The target was a Knr4/Smi1-like domain-containing protein from Actinomycetota.

Target sequence: MIEPFAGEDMFTGPAVDDALISKAEERLGYRLPSSYLDILRRMNGGLLRRRLCPTSFPTSWADDHFEVRSLLGIGGDHGIDSSGGRGSRDLISEWGYPDIGIVLFDMPSGGHDAVMLDYRDCGSGDEPAVVYIDEDRVPRRVARDFGEFLGLLGGQE

Starting nanobody sequence: EVQLVESGGGLVQPGGSLRLSCAASGFTFSKTPMSWVRQAPGKGLEWVATISRRGRLTDYVDSVKGRFTISRDNAKKSLYLQMNSLRAEDTAVYYCAKAAYRRVPEESRGQGTLVTVSS

Predicted starting complex, target first:
């Protein structure tokens, strides 16, 4: 397994157990992908080692890519399930992202763009797709699921 | 038609302060996150700060944290950048923008206002 994290940061949450996961899913109203949870059990969010996602469409970053910075975890003050103004629901409301799922990453541009799990076409037992949300707030699919998305992220260059 | 007009630039000594303003029209300002970006002489665009549509969330490039404050007044359709403790490296043309990182289409930004920090 390739280590996704460069290190801890302000987005790193407490150690993950089944109770924390159940609480997050109850608050979010979505089942979290197993590939995401497997990562969180090793380290509950943090600064990513590979941060560049290639695209076939222009973005606010470049003609052919965007960047992520940190993976958001669960629990604590900065988790995706937080109710304290920094959780996924708060980000969707404050930045005007489409209400289609979960904001999963901290972006170097602040809240201008986002990467979200898209639950609109997700059946029972299926994992959500990963979409990029830019200035126009139109979701653009970049990966079939979270595991594929992590595999797309490029290294330091 | 989107129109963004920046003002408040000028010549200032290191350690000084300036307040930039941006007047917006032609779009629903109160529903639009906004950014300041800048371009130093001979360099590309650099993202400086972003503010959420209601102003509750902000973020800044590391080099200006603690010195610059982005704010907005949705009733006046105005965006602001308070710049304190200015340094020579802050010298740039500053732009108000809807699209807010390395690519800023001309239709998404104003003409800019020049800030020169020089002793």
């Amino acid at each position: 397994m390739i280590e996704p994290f460069a290190g801890e940061d302000m987005f790193t949450g407490p150690a993950v157990d089944d109770a924390l996961i159940s609480k997050a899913e109850e608050r979010l109203g979505y089942r979290l992908p197993s590939s995401y949870l497997d990562i969180l059990r090793r380290m509950n969010g943090g600064l990513l080692r590979r941060r560049l996602c290639p695209t076939s469409f222009p973005t606010s970053w470049a003609d052919d890519h965007f960047e992520v910075r940190s993976l958001l975890g669960i629990g604590g003050d900065h988790g995706i399930d937080s109710s304290g103004g920094r959780g996924s629901r708060d980000l969707i409301s404050e930045w005007g992202y489409p209400d289609i799922g979960i904001v999963l990453f901290d972006m170097p541009s602040g809240g201008h763009d986002a990467v979200m799990l898209d639950y609109r076409d997700c059946g029972s037992g299926d994992e959500p797709a990963v979409v990029y949300i830019d200035e126009d707030r139109v979701p653009r699919r970049v990966a079939r699921d979270f595991g594929e998305f992590l595999g797309l992220l490029g290294g330091q260059e | 038609e989107v129109q963004l007009v920046e003002s408040g630039g000028g010549l200032v000594q290191p350690g000084g302060s300036l307040r930039l303003s941006c007047a917006a029209s032609g779009f629903t300002f109160s529903k639009t996150p906004m950014s300041w970006v800048r371009q130093a002489p001979g360099k590309g665009l650099e993202w400086v700060a972003t503010i959420s549509r209601r102003g509750r969330l902000t973020d800044y490039v590391d080099s200006v944290k603690g010195r610059f404050t982005i704010s907005r007044d949705n009733a006046k359709k105005s965006l602001y950048l308070q710049m304190n403790s200015l340094r020579a490296e802050d010298t740039a043309v500053y732009y108000c923008a809807k699209a807010a990182y390395r690519r800023v289409p001309e239709e998404s930004r104003g003409q800019g206002t020049l800030v020169t920090v020089s002793s």

All structures and outcomes below were predicted by computation, and none was measured experimentally.

## Round 1: S52Y, R56K, L57I

These substitutions changed the binder's CDR2 loop, where Ser52 and the Arg56 backbone had hydrogen-bonded to target Glu94, and Ser52 and Leu57 had rested against target Glu94 and Trp95. If tested, the variant was expected to come out far behind the running best, the starting design. No reliable bound arrangement emerged, perhaps because tyrosine was too bulky for position 52.

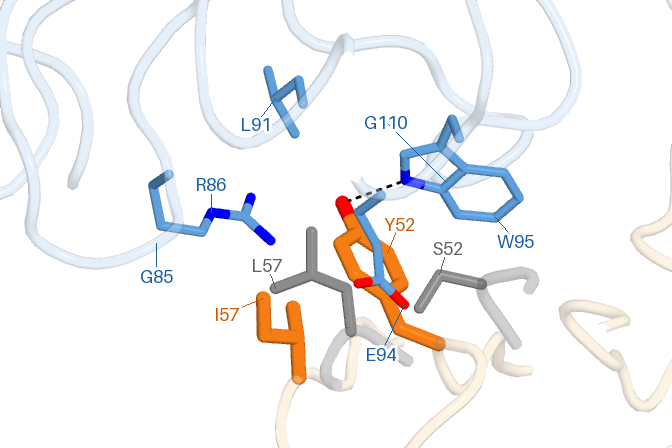
S52Y and L57I near target Glu94 and Trp95, with old side chains gray, new ones orange and target residues blue. Here and below, any dashes link polar atoms that lie close in one sampled model; the description keeps to bonds found in a majority of the models.

## Round 2: A99N, Y101F, R102K

In CDR3, Ala99 had only grazed target His112 and Glu135, and Tyr101 had lain against target Trp61, Pro108 and Ser109. Arg102 had touched target Trp61 and shared a backbone hydrogen bond with target Ser60. Introducing the three substitutions greatly raised predicted affinity, and all were carried forward.

Asn99 and Phe101 both met target His112, and binder Arg103 gained a hydrogen bond to the target Ala62 backbone. Lys102 stayed against target Trp61 without the backbone bond. Closer contact with His112 may have helped, though no single substitution could be credited.

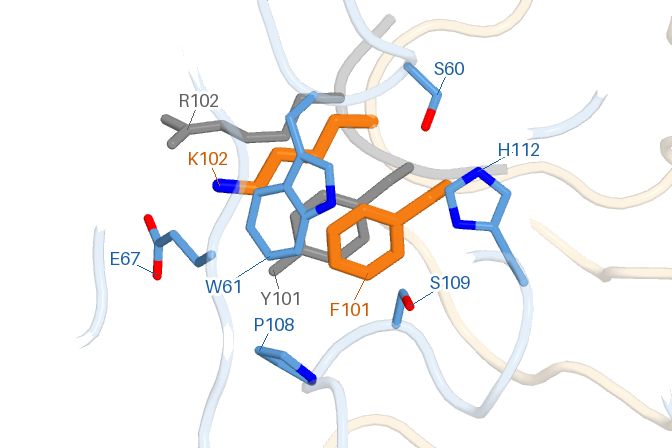
Y101F and R102K near target Ser60, Trp61, Ser109 and His112.

## Round 3: N99A, F101Y, K102G

Binder Asn99 and Phe101 had contacted target His112, while Phe101 and Lys102 had shared target Trp61. The predicted consequence of these substitutions for complex formation was a large loss. The variant could not be placed with confidence. Two substitutions merely restored starting residues, casting suspicion on Gly102, which may have loosened the loop.

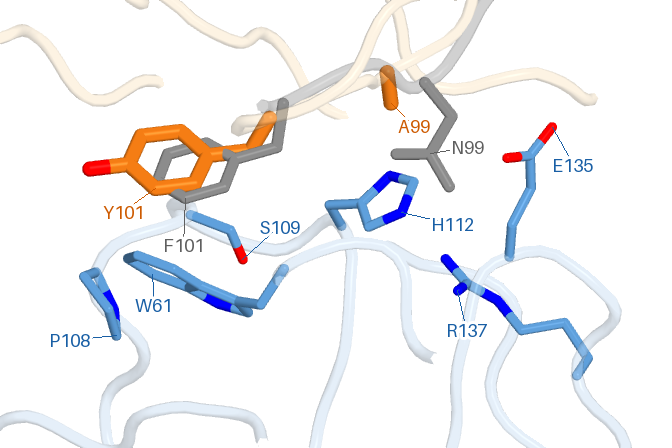
F101Y and N99A near target Trp61, Ser109 and His112.

## Round 4: T50V, R56H

Binder Thr50 had sat against target Trp95. Arg56 had touched target Gly85 and held target Glu94 through a salt bridge and a backbone hydrogen bond. The computed call on the pair was better, and both joined the running best.

Val50 kept the tryptophan contact, His56 hydrogen-bonded to target Glu94, and binder Leu57 reached target Arg86. Trading threonine's hydroxyl for a methyl plausibly suited the aromatic neighbour, but the two effects were not separated.

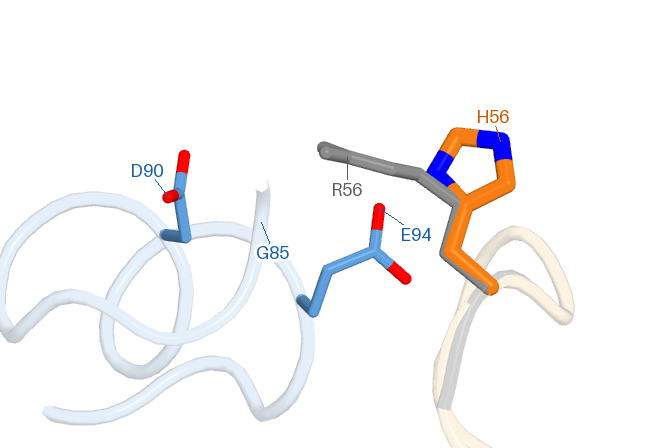
R56H near target Gly85, Asp90 and Glu94.

## Round 5: R54S

Binder Arg54, originally salt-bridged to target Glu94, by now only leaned against it. Predicted affinity after R54S improved, and the serine was kept. Ser54 hydrogen-bonded to Glu94 through both backbone and side chain, while binder His56 lost its hold on that glutamate. A short hydroxyl side chain probably met the carboxylate more readily than a long, flexible arginine.

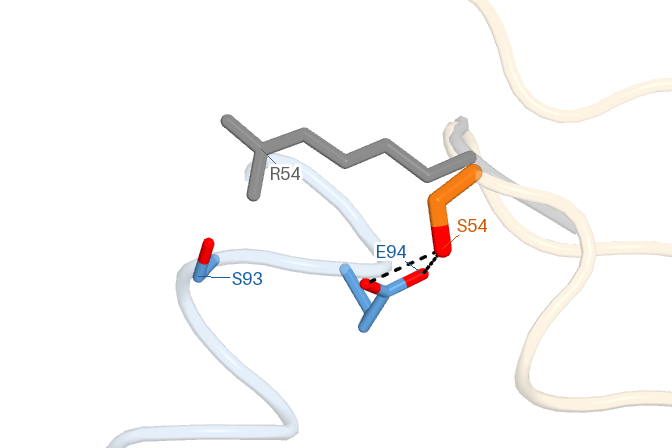
R54S beside target Ser93 and Glu94.

## Round 6: N99I

In the running best, Asn99 lay against target His112 and hydrogen-bonded to it through backbone and side chain. The N99I change hurt modelled binding. Ile99 touched target Trp95 and His112 but made neither bond, and binder Arg103 lost some contact with target Ser60 and Ala62. Hydrophobic contact apparently could not replace the polar pairing.

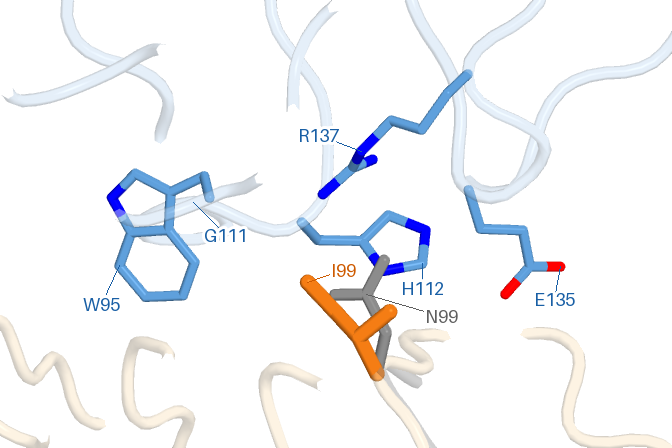
N99I near target Trp95, His112 and Glu135.

## Round 7: N99Y, F101S

Binder Asn99 had bonded to target His112, and Phe101 had covered target Trp61, Ser109 and His112. In a test, this pair would be expected to trail the running best by a wide margin.

Tyr99 reached target Glu135 but lacked asparagine's hydrogen bonds, and Ser101 touched only target Ser60 and His112. Those lost bonds and the missing phenyl ring likely outweighed a new backbone bond from binder Ala100 to His112.

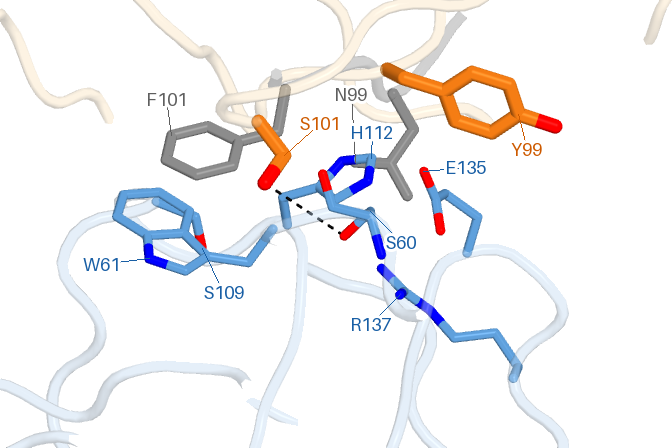
F101S and N99Y near target Ser60, Trp61, His112 and Glu135.

## Round 8: N99S, A100R

Binder Asn99 had held target His112, whereas Ala100 had just brushed it and target Glu135. Introducing these substitutions sharply lowered predicted affinity. Arg100 hydrogen-bonded to the target Ser109 backbone, but Ser99 scarcely reached His112, and binder Lys102 and Arg103 lost contacts along target Ser60 to Ala62. Serine may have been too short, or arginine may have displaced the loop.

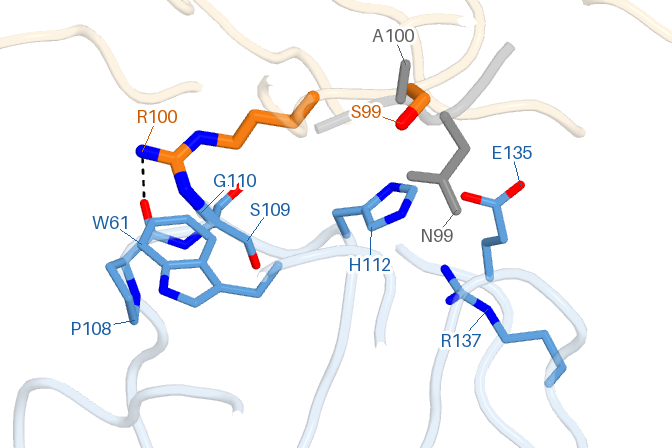
N99S and A100R near target Trp61, Ser109 and His112.

## Round 9: L57N, F101M, R103G

Binder Leu57 had touched target Arg86, Glu94 and Trp95, and Phe101 had lain by target Trp61. Arg103 had salt-bridged to target Asp63 and hydrogen-bonded to the target backbone at Thr59 and Ala62. For complex formation, the modelled result was a large loss.

Met101 preserved the phenylalanine's partners, but Asn57 retained only target Trp95, and Gly103 made no lasting contact. Removing arginine's polar network was a likely contributor, though it was not isolated.

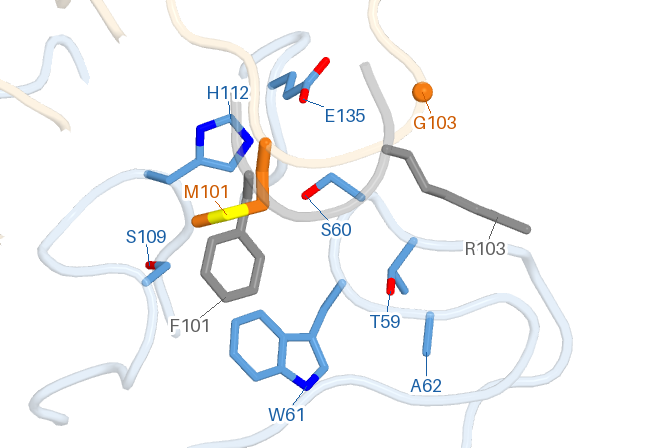
F101M and R103G near target Thr59, Ser60, Trp61 and Ala62.

## Round 10: N99A

This substitution alone reverted binder Asn99, the hydrogen-bonding partner of target His112. The predicted verdict was worse. Ala99 rested only against target Glu135, supporting the inference that asparagine's bonds to the histidine mattered in their own right.

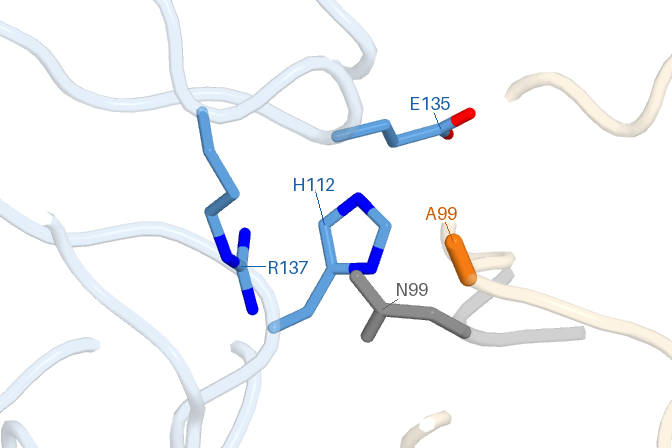
N99A near target His112, Glu135 and Arg137.

## Round 11: S52E, R53Y

Binder Ser52 had hydrogen-bonded to target Glu94, and Arg53 to the target backbone at Ser93 and Glu94. Computed affinity after these substitutions was greatly reduced. No dependable complex was available to explain why, but a new carboxylate beside Glu94 could have brought both repulsion and crowding.

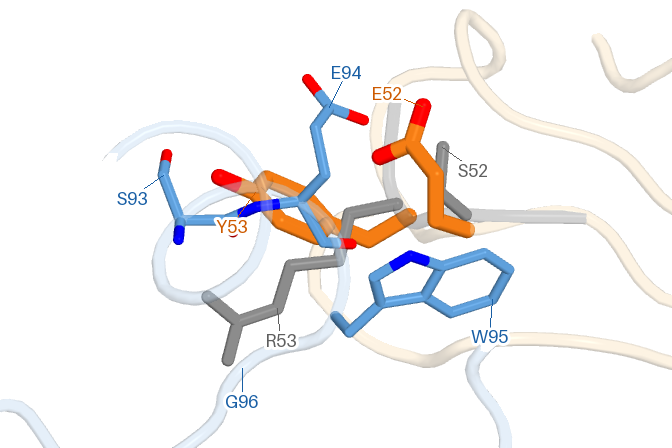
R53Y and S52E laid onto the earlier design's pose, near target Ser93, Glu94 and Trp95.

## Round 12: I51R, S52T

Binder Ile51 had made only glancing contact with target Trp95, while Ser52 had nestled against it and target Glu94. The double change badly hurt predicted binding and left the binder's placement uncertain. Position 51 usually faces into a nanobody's core, so arginine may have disturbed the loop's support; threonine's extra methyl may also have fitted poorly.

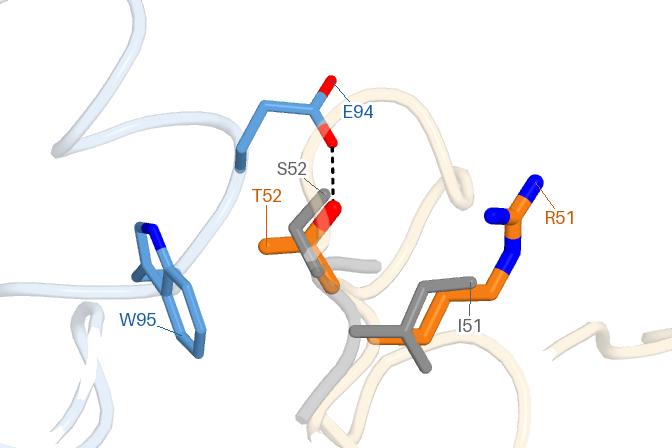
S52T and I51R near target Glu94 and Trp95.

## Round 13: S52R

Here binder Ser52, the neighbour of target Glu94 and Trp95, was replaced on its own. If tested, S52R was expected to finish far behind the running best. No convincing complex formed in the model, despite a charge complementary to Glu94. Every larger residue tried here had met the same fate, suggesting limited room.

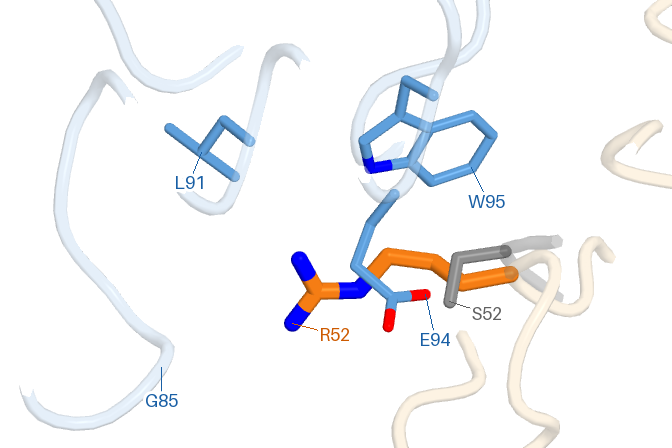
S52R near target Leu91, Glu94 and Trp95.

## Round 14: S54R, H56R, K102G

Binder Ser54 had hydrogen-bonded to target Glu94, His56 had hardly touched the target, and Lys102 had leaned on target Trp61. Introducing the trio lowered modelled affinity steeply.

Both arginines formed salt bridges with Glu94, but Gly102 lost Trp61, and binder Arg103 no longer lay against target Ser60 and Ala62. The new bridges apparently could not offset the missing serine bonds and a looser CDR3.

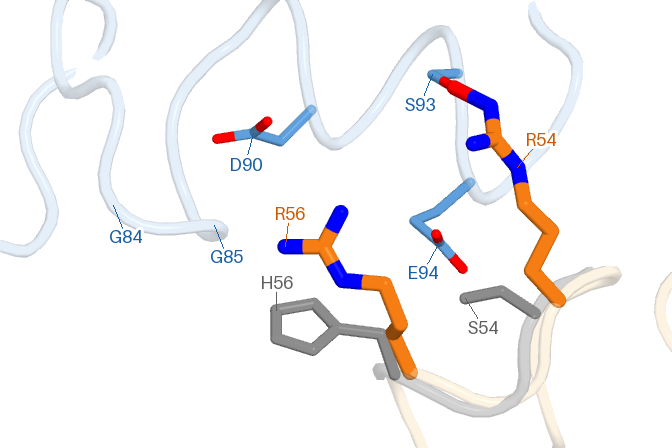
S54R and H56R near target Gly85, Ser93 and Glu94.

## Round 15: L57F, N99G

Binder Leu57 had sat among target Arg86, Glu94 and Trp95, and Asn99 had bonded to target His112. The expected effect on complex formation was a large loss. Phe57 additionally reached target Gly85, Asp90 and Leu91, but Gly99 almost let go of His112, and binder Arg103 lost contacts. The glycine was a plausible cause, leaving phenylalanine's own effect unknown.

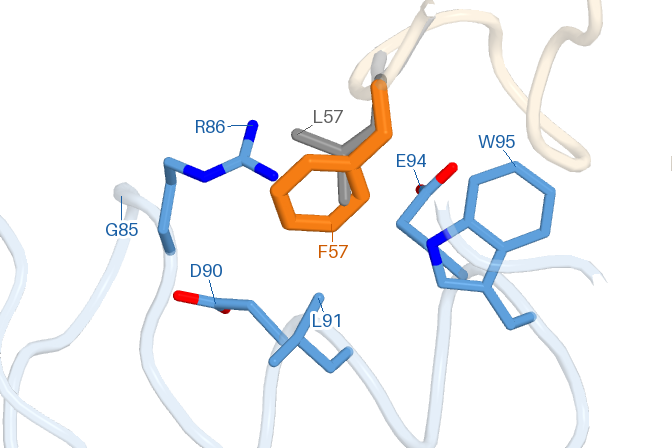
L57F near target Arg86, Leu91, Glu94 and Trp95.

## Round 16: P33A

In CDR1, Pro33 had rested on target Trp95. The P33A change hurt predicted binding. Ala33 still touched the tryptophan, but binder Arg53, Asn99 and Arg103 each lost a contact. The local contact did not explain the result; proline's rigid ring may have helped seat the binder.

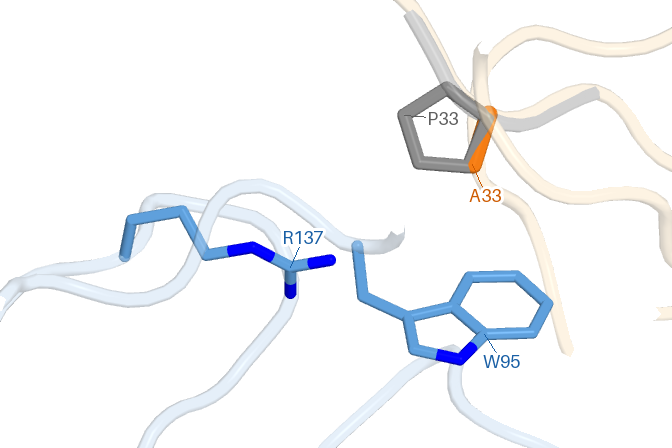
P33A near target Trp95 and Arg137.

## The overall best design

The design from round 5 finished best, carrying T50V, R54S, R56H, A99N, Y101F and R102K. It was predicted to bind far better than the start, with a confidently modelled interface.

Final sequence: EVQLVESGGGLVQPGGSLRLSCAASGFTFSKTPMSWVRQAPGKGLEWVAVISRSGHLTDYVDSVKGRFTISRDNAKKSLYLQMNSLRAEDTAVYYCAKNAFKRVPEESRGQGTLVTVSS

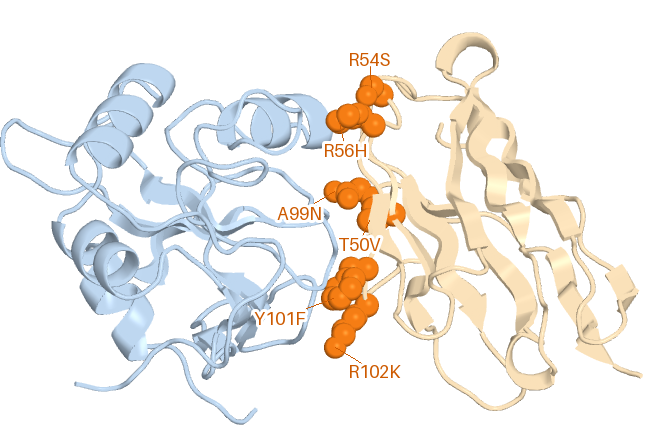
The whole final complex, with the target pale blue, the binder pale orange and side chains that differ from the start as orange spheres.

## What this target wanted from a binder

Around target Glu94, the predictions favored small hydrogen-bond donors at binder positions 52 and 54, with Arg53 holding the target backbone. Around target Trp95, they favored nonpolar contact from binder Pro33, Val50 and Leu57. Binder Asp59 paired with target Arg69, and binder Trp47 touched target Ser109, but neither was varied.

In CDR3, the predictions favored asparagine at 99 for bonding to target His112. Phenylalanine at 101 and a long side chain at 102 suited target Trp61, and arginine at 103 suited target Asp63 and the nearby backbone, although these three positions were only changed in combinations.

The predictions argued against enlarging Ser52, replacing Asn99 or trimming Pro33 to alanine, and, less directly, against glycine in CDR3. Extra salt bridges or broader packing did not rescue variants that gave up the favored contacts.